User: Which surface of the target, a GYD domain-containing protein from Burkholderia, does this nanobody cover?

Target: MPTFVMLTRLSPDAVRTPEKLAELEHHAVHRLQKTCGQIEWLHNFALMGPHDYLDIFTAPDLDTAFRVSASMRTLGHASVEVFPAVEWKAFKALVASLD

Starting nanobody: QVQLVESGGGLVQAGGSLRLSCAASGRNVRLYNFGWFRQAQGKEREFVATITARDGDTYYTNSVKGRFTISRDDATNTVYLQMNSLKPEDTAIYYCAAQNPIFDYIGYDEDFYTYWGQGTQVTVSS

Folding the sequences together gives this model.
Amino acid sequence: MPTFVMLTRLSPDAVRTPEKLAELEHHAVHRLQKTCGQIEWLHNFALMGPHDYLDIFTAPDLDTAFRVSASMRTLGHASVEVFPAVEWKAFKALVASLD
Amino acid sequence: QVQLVESGGGLVQAGGSLRLSCAASGRNVRLYNFGWFRQAQGKEREFVATITARDGDTYYTNSVKGRFTISRDDATNTVYLQMNSLKPEDTAIYYCAAQNPIFDYIGYDEDFYTYWGQGTQVTVSS
């Protein structure tokens, strides 16, 4: 299954107390559970940069990855960027084949 | 996809013990939390216990704390439920379930569990 990288940035207006962050997580988890079928979450990281979270998942197709993006974007407390990704070794093989 | 097969159910007298097993197979099963649920005749299915993928943390419903122990063996991808001091109230069909946690969230509601076994009957006689 294709790999996707998701970067999340909470709204500047989001309250970041432990209790509120747990509530936002609960909302996001429930939305994703209801809207996404065959996703595997591989890694979940909190970030120290301009984005708040990095999540790596696999999905069977582009439609499913768009469902993840749309589900997160419609929650109203965060923006997300979703990128298709390949392993570095696979990318090198691709580049070698372009001749 | 993850496939789950339970075994170890049966008839046991009150105060007795029973060990349930759940064989898990599929890609990335080590990333999954595993849980046990049970359904008594005429009742809704209820959470019993869960064990997490990364840290092996365990969580139990109050009525089984101190009597039941969930464990996992990642070498064989097998999940166990050791049930001690069994009571007639523990009589139910026991289901093994698996979830790939979203953001390491631990959901106890059955809606968070994507894969389910067929169930194994446990009957505790008085």

Model: It covers one face of a helix, including target E25, H26, V29, H30 and Q33, and the neighbouring strands, including E40, W41 and L42. Numbering is sequential along each chain, not an antibody scheme. All structures and binding changes here are computed, not measured. Each trial alters the binder and is compared with the reference, the best design so far.

User: Binder R27 grazes target E40, and binder Y105 rests on target E25, H26 and V29. True or false: R27W+Y105F would cost some binding.

Model: True, predicted binding falls sharply. No reliable pose emerges, and the effects of the two replacements cannot be separated.

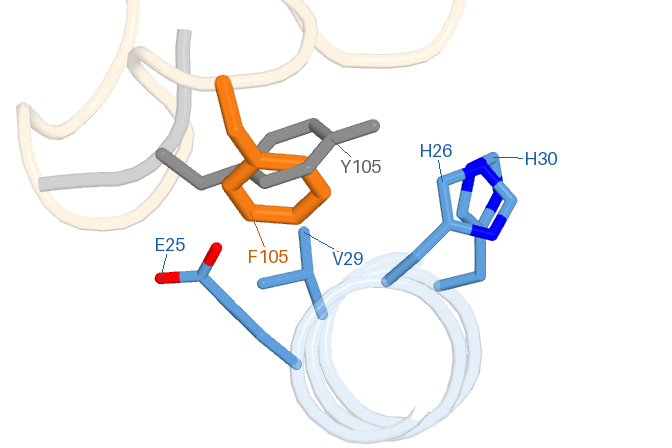
Y105F overlaid on the earlier pose near target E25, H26, V29 and H30, with the old side chain gray, the new one orange and target residues blue. Each close-up shows one of several predicted models, with close polar atoms joined by dashes; some don't hold up in repeat predictions, and the text doesn't count them.

User: Binder Y32 hydrogen-bonds to target E40, and binder F112 lies against target V29, H30 and Q33. Does Y32H+F112W strengthen the hold?

Model: No, modelled binding gets much weaker, with no dependable placement. Histidine may fall short of E40, or tryptophan may crowd the helix; either could be responsible.

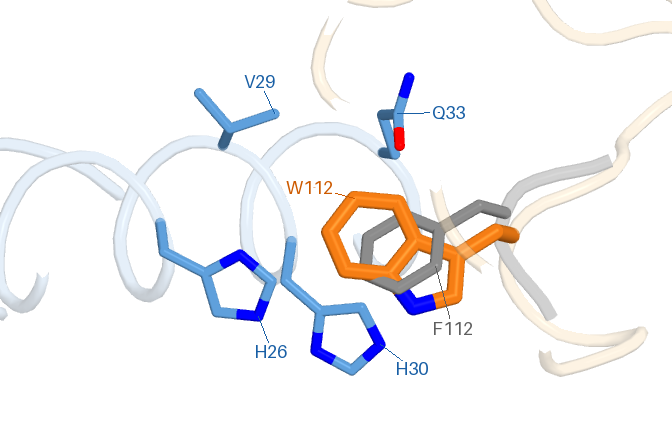
F112W beside target H26, V29, H30 and Q33.

User: Would you keep or drop Y32K, which changes only that hydrogen-bond partner of target E40?

Model: Drop it; predicted binding suffers badly and the pose becomes uncertain. Lysine could pair with glutamate, but its flexible chain probably cannot stand in for a rigid ring presenting a hydroxyl.

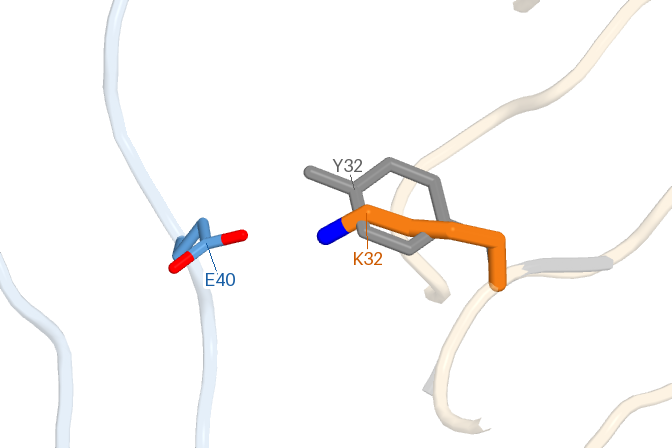
Y32K overlaid on the earlier pose near target E40.

User: Binder N100 touches target E40 and W41 and hydrogen-bonds to the W41 backbone. How does N100M alter the interaction?

Model: The computed interaction is diminished, and no clear pose remains. Methionine lacks the amide that bonds to the target strand, a likely cause.

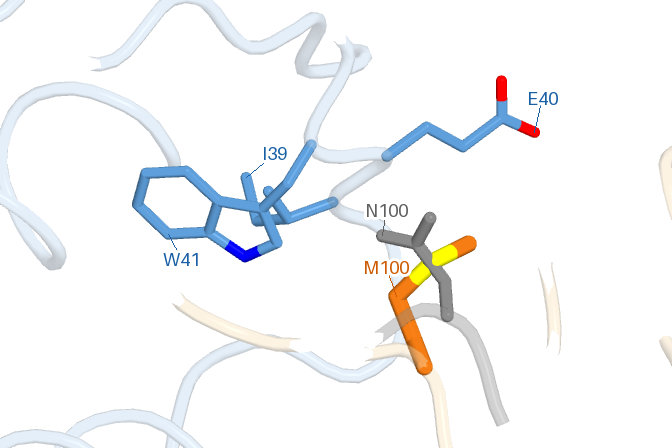
N100M beside target I39, E40 and W41.

User: Binder F103 nestles among target M6, L32, W41 and D55. Would F103L help or hurt?

Model: It is predicted to hurt greatly, leaving no trustworthy pose. Leucine is hydrophobic too, but may be too small to fill this largely nonpolar pocket.

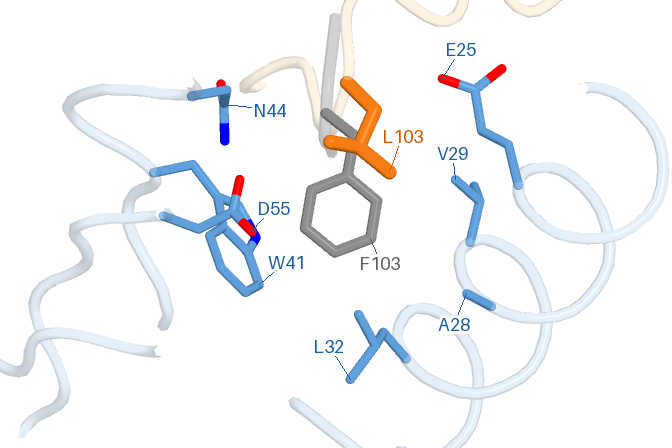
F103L overlaid on the earlier pose near target V29, L32, W41 and D55.

User: Binder P101 only brushes target W41. True or false: P101A would cost some binding.

Model: True, much of the predicted binding is lost, along with any settled pose. So light a contact doesn't explain that; proline may hold the binder's CDR3 loop in shape.

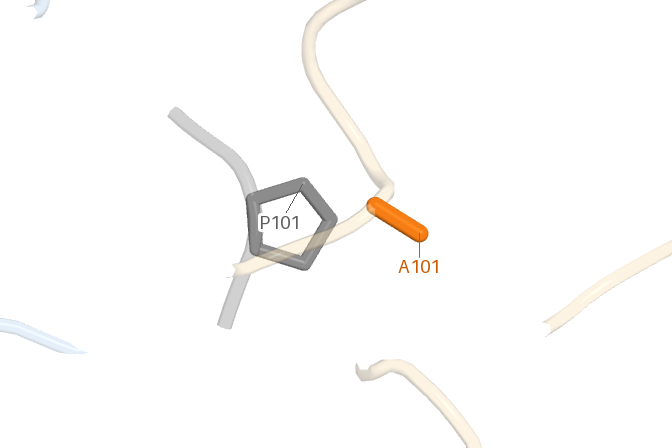
P101A, with no target residue close enough to draw.

User: Binder D111 hydrogen-bonds to target Q33 through its backbone. Does D111E tighten the hold?

Model: No, predicted binding stays roughly where it was, so the reference stands. The bond persists, presumably because a backbone contact cares little about side-chain length.

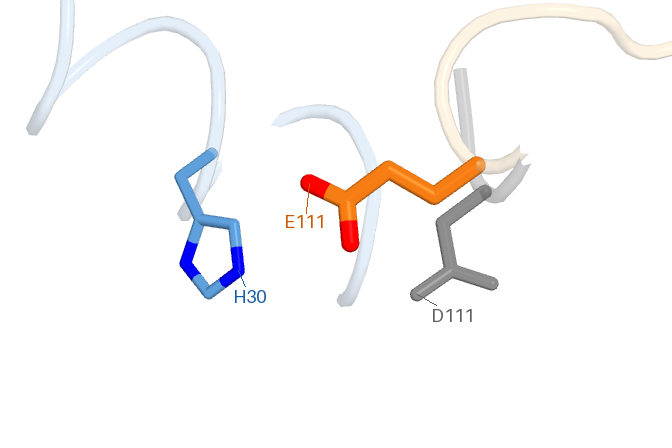
D111E beside target H30.

User: Binder D104 hardly meets target N44. Keep or drop D104I?

Model: Drop it; computed binding suffers severely, with no convincing pose. The contacts offer little explanation, though a bulky, branched side chain may strain the loop next to binder F103.

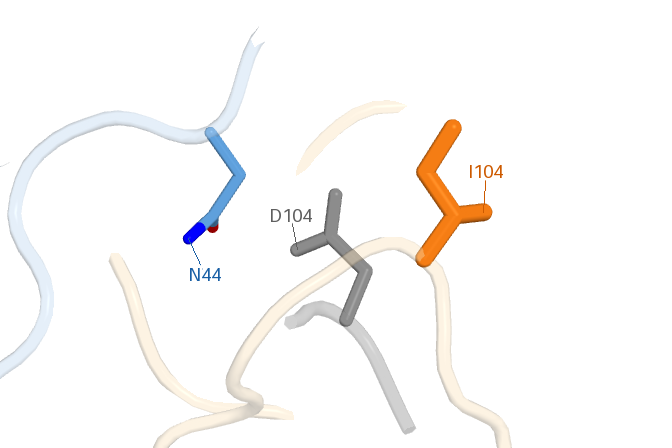
D104I beside target N44.

User: Binder I102 leans on target V29, L32, Q33 and W41. What does I102P do to the interaction?

Model: The modelled interaction is enhanced, and this becomes the reference. Proline touches only target V29 and W41. Binder F103 trades target L32 and W41 for A28, V29 and a backbone hydrogen bond to N44, while binder N100 stops pressing on target E40. A second consecutive proline may stiffen the loop and reseat F103 favourably.

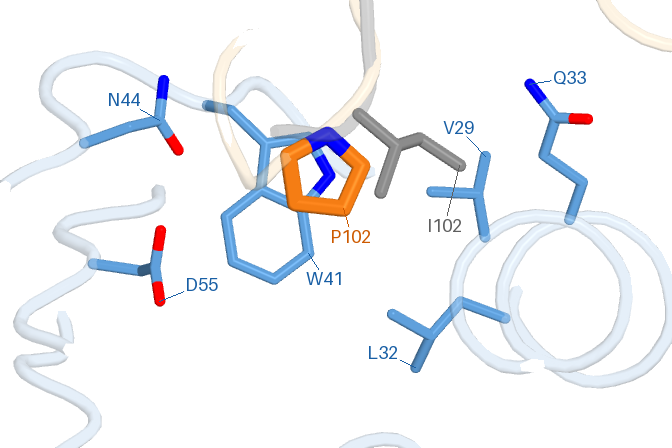
I102P beside target V29, L32, Q33 and W41.

User: Binder F34 has no lasting contact with the target. Would F34I help or hurt?

Model: It hurts badly in the prediction, and the pose is unresolved. Interface contacts don't account for this; the ring may support the binder's loops from within.

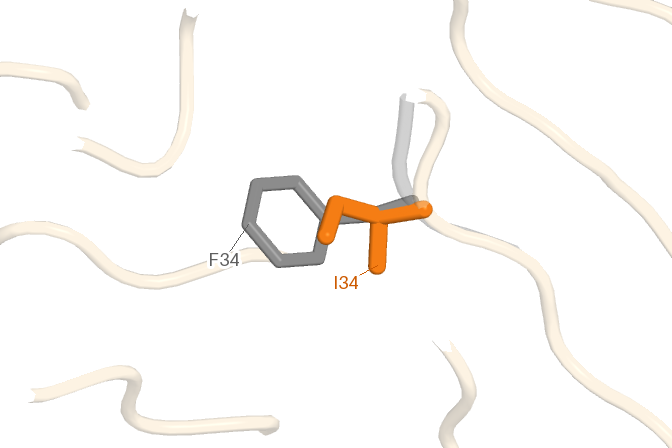
F34I, with no target residue close enough to draw.

User: Binder Y105 rests on target E25, H26 and V29, now hydrogen-bonding to H26 too, while binder D109 has no steady contact. True or false: Y105F+D109E would cost some binding.

Model: False; it gains predicted binding, and both replacements join I102P in the reference. F105 keeps the packing without the hydrogen bond, and the longer E109 bonds to target H26 instead. Binder F103 swaps target A28 for E25, and binder F112 loses a backbone bond to target Q33. The pair may divide nonpolar and polar work well, but neither earns the credit alone.

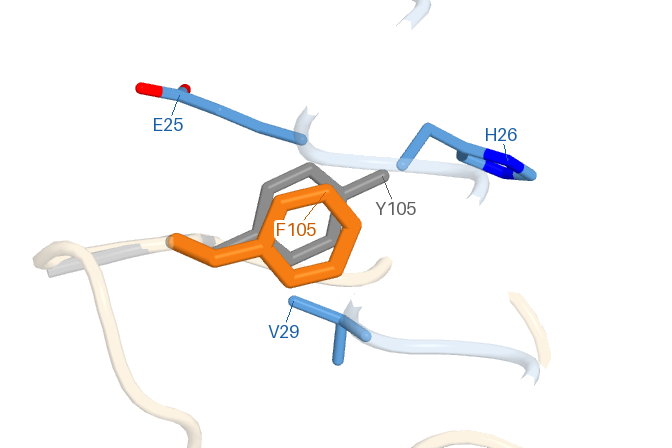
Y105F beside target E25, H26 and V29.

User: Binder F105 now covers target E25, H26 and V29. Does F105D strengthen the hold?

Model: No, modelled binding gets far weaker, with no firm pose. Aspartate probably leaves V29 uncovered and brings a repelling charge near E25.

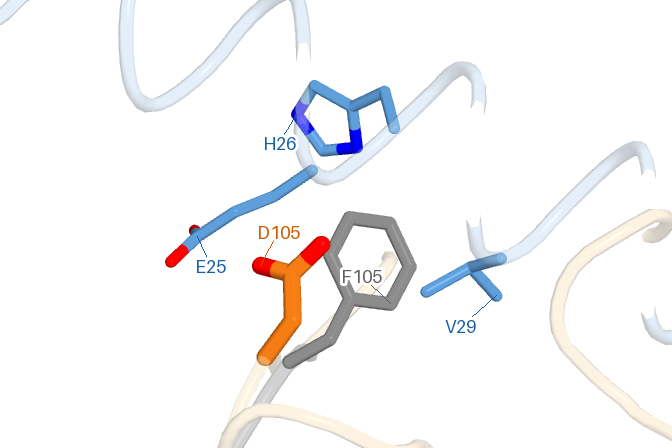
F105D beside target E25, H26 and V29.

User: Binder Y32 still hydrogen-bonds to target E40. Keep or drop Y32R?

Model: Drop it; predicted binding suffers heavily and the placement is unclear. As with lysine, positive charge seems no substitute for tyrosine's shape.

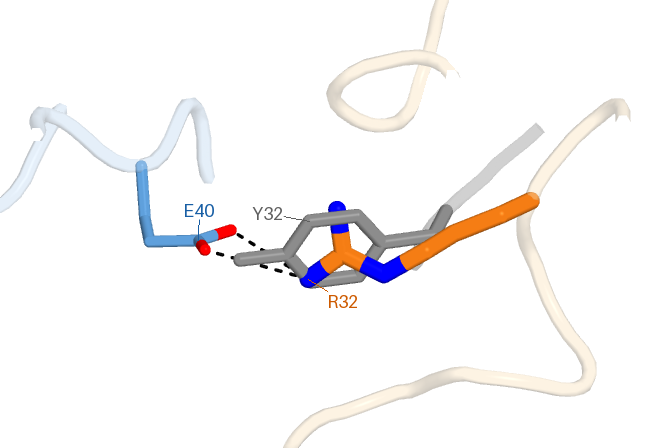
Y32R beside target E40.

User: Binder R27 still just skims target E40. How does R27L alter the interaction?

Model: The predicted interaction is diminished. Leucine makes no steady contact, binder N28 loses target E40, and binder L31 loses target L42, although binder F112 regains its bond to target Q33. Arginine may help keep the binder's CDR1 loop beside the acidic E40.

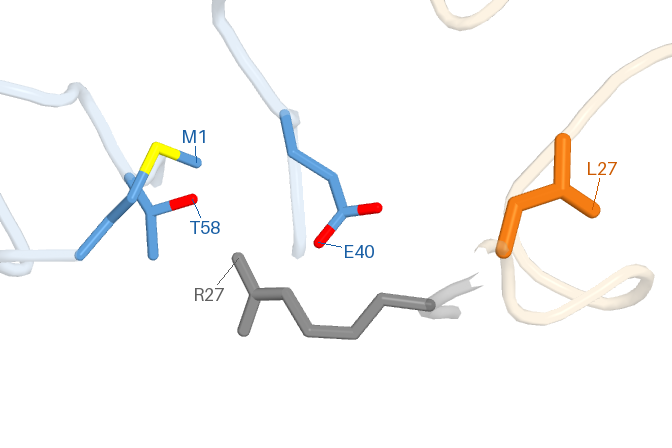
R27L near target M1, E40 and T58.

User: In the reference, binder F112 lies on target H26, V29 and H30. Would F112Y help or hurt?

Model: It hurts computed binding. Tyrosine keeps V29 and makes the backbone bond to target Q33, and binder F103 picks up target A28, but the ring leaves both histidines. The added hydroxyl may spoil its fit against the helix.

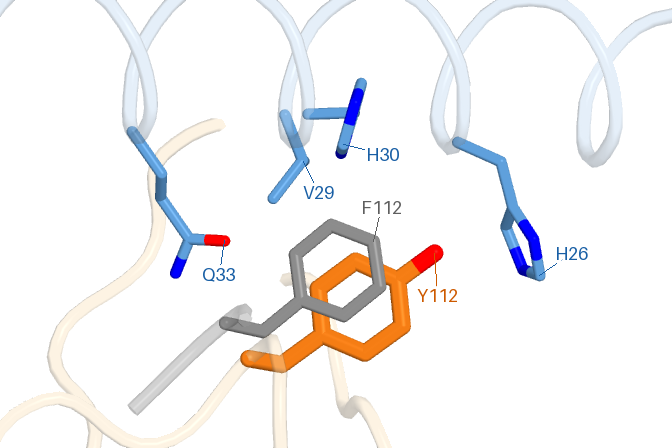
F112Y beside target H26, V29, H30 and Q33.

User: Binder T114 has only a glancing contact with target Q33. True or false: T114L would cost some binding.

Model: False; predicted binding is retained at about the same level, so the reference stays. Leucine remains marginal, probably too peripheral to matter. Binder P101 reaches target V29 and binder F112 bonds to target Q33, without evident benefit.

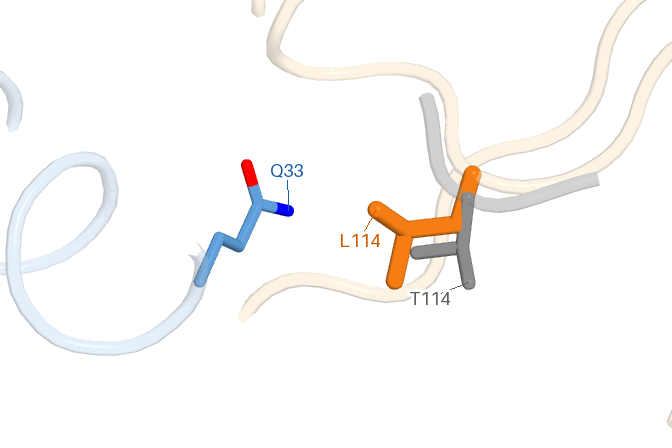
T114L beside target Q33.

User: Does F105V, which shrinks the binder side chain covering target E25, H26 and V29, strengthen the hold?

Model: No, modelled binding gets weaker. Valine touches the same residues, but binder F103 loses its backbone bond to target N44. Binder P101, D111 and F112 gain contacts with target V29, H30 and Q33 respectively, without compensating. Valine likely preserves some nonpolar cover, unlike aspartate, but less than a ring.

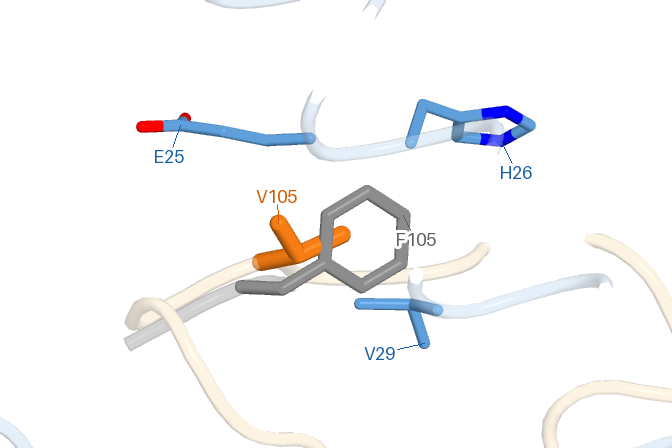
F105V beside target E25, H26 and V29.

User: Binder D104 remains at the fringe of target N44. Keep or drop D104G?

Model: Keep it; predicted binding improves, making this the reference. Glycine scarcely touches N44 either. Binder F103 regains target L32 while giving up E25 and the N44 bond, and binder F112 recovers its backbone bond to target Q33. Glycine may let the loop bend to seat F103, which would fit the loss with restrictive isoleucine.

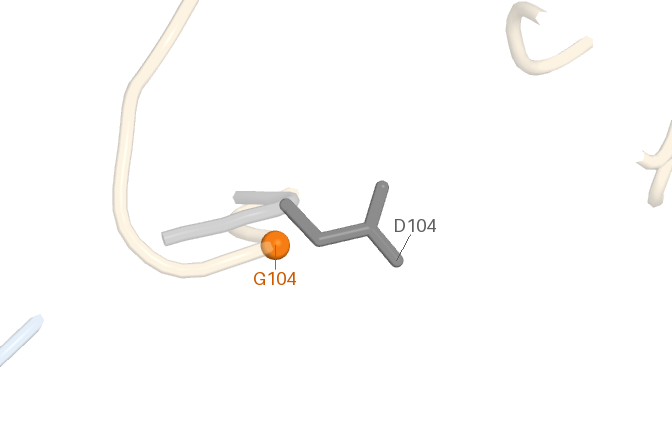
D104G, with no target residue close enough to draw.

User: Which design comes out best overall?

Model: The one carrying I102P+D104G+Y105F+D109E. It is predicted to bind far better than the start, though confidence in its modelled interface is only moderate.

Final nanobody: QVQLVESGGGLVQAGGSLRLSCAASGRNVRLYNFGWFRQAQGKEREFVATITARDGDTYYTNSVKGRFTISRDDATNTVYLQMNSLKPEDTAIYYCAAQNPPFGFIGYEEDFYTYWGQGTQVTVSS

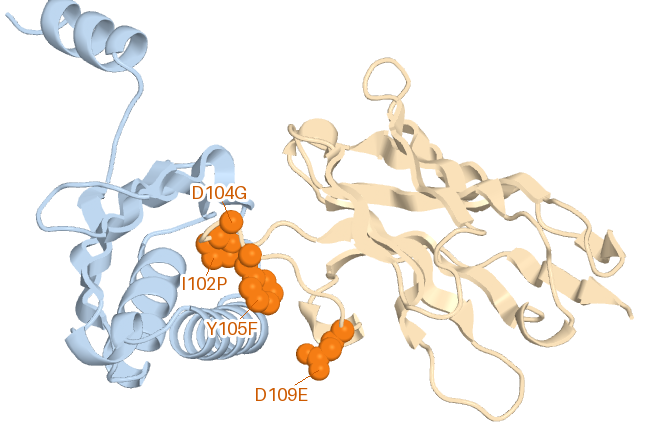
The final complex, target pale blue and binder pale orange, with side chains that differ from the start as orange spheres.

User: What does this target want from a binder?

Model: The predictions favor a shaped CDR3 presenting three phenylalanines. Binder F103 sits among target M6, V29, L32, Y53, D55 and M72, its backbone bonding to D55. Binder F105 and F112 cover the helix around target V29. Prolines at binder 101 and 102 and glycine at 104 appear to position these rings, while binder E109, tested only alongside Y105F, bonds to target H26.

Along the strand, the predictions favor precise polar partners. Binder R27 forms a salt bridge with target E40, and binder N28 and Y32 hydrogen-bond to it. Binder N100 and R54 bond to the backbones of target W41 and L42 respectively, and binder L31 rests on L42.

On the binder, they argue against smaller side chains at 103 or 105, acid at 105, a hydroxyl at 112, positive charge at 32, nonpolar replacements at 27 or 100, and branched bulk at 104. P101 and F34 seem worth preserving despite little direct contact, whereas 111 and 114 tolerate the replacements tried.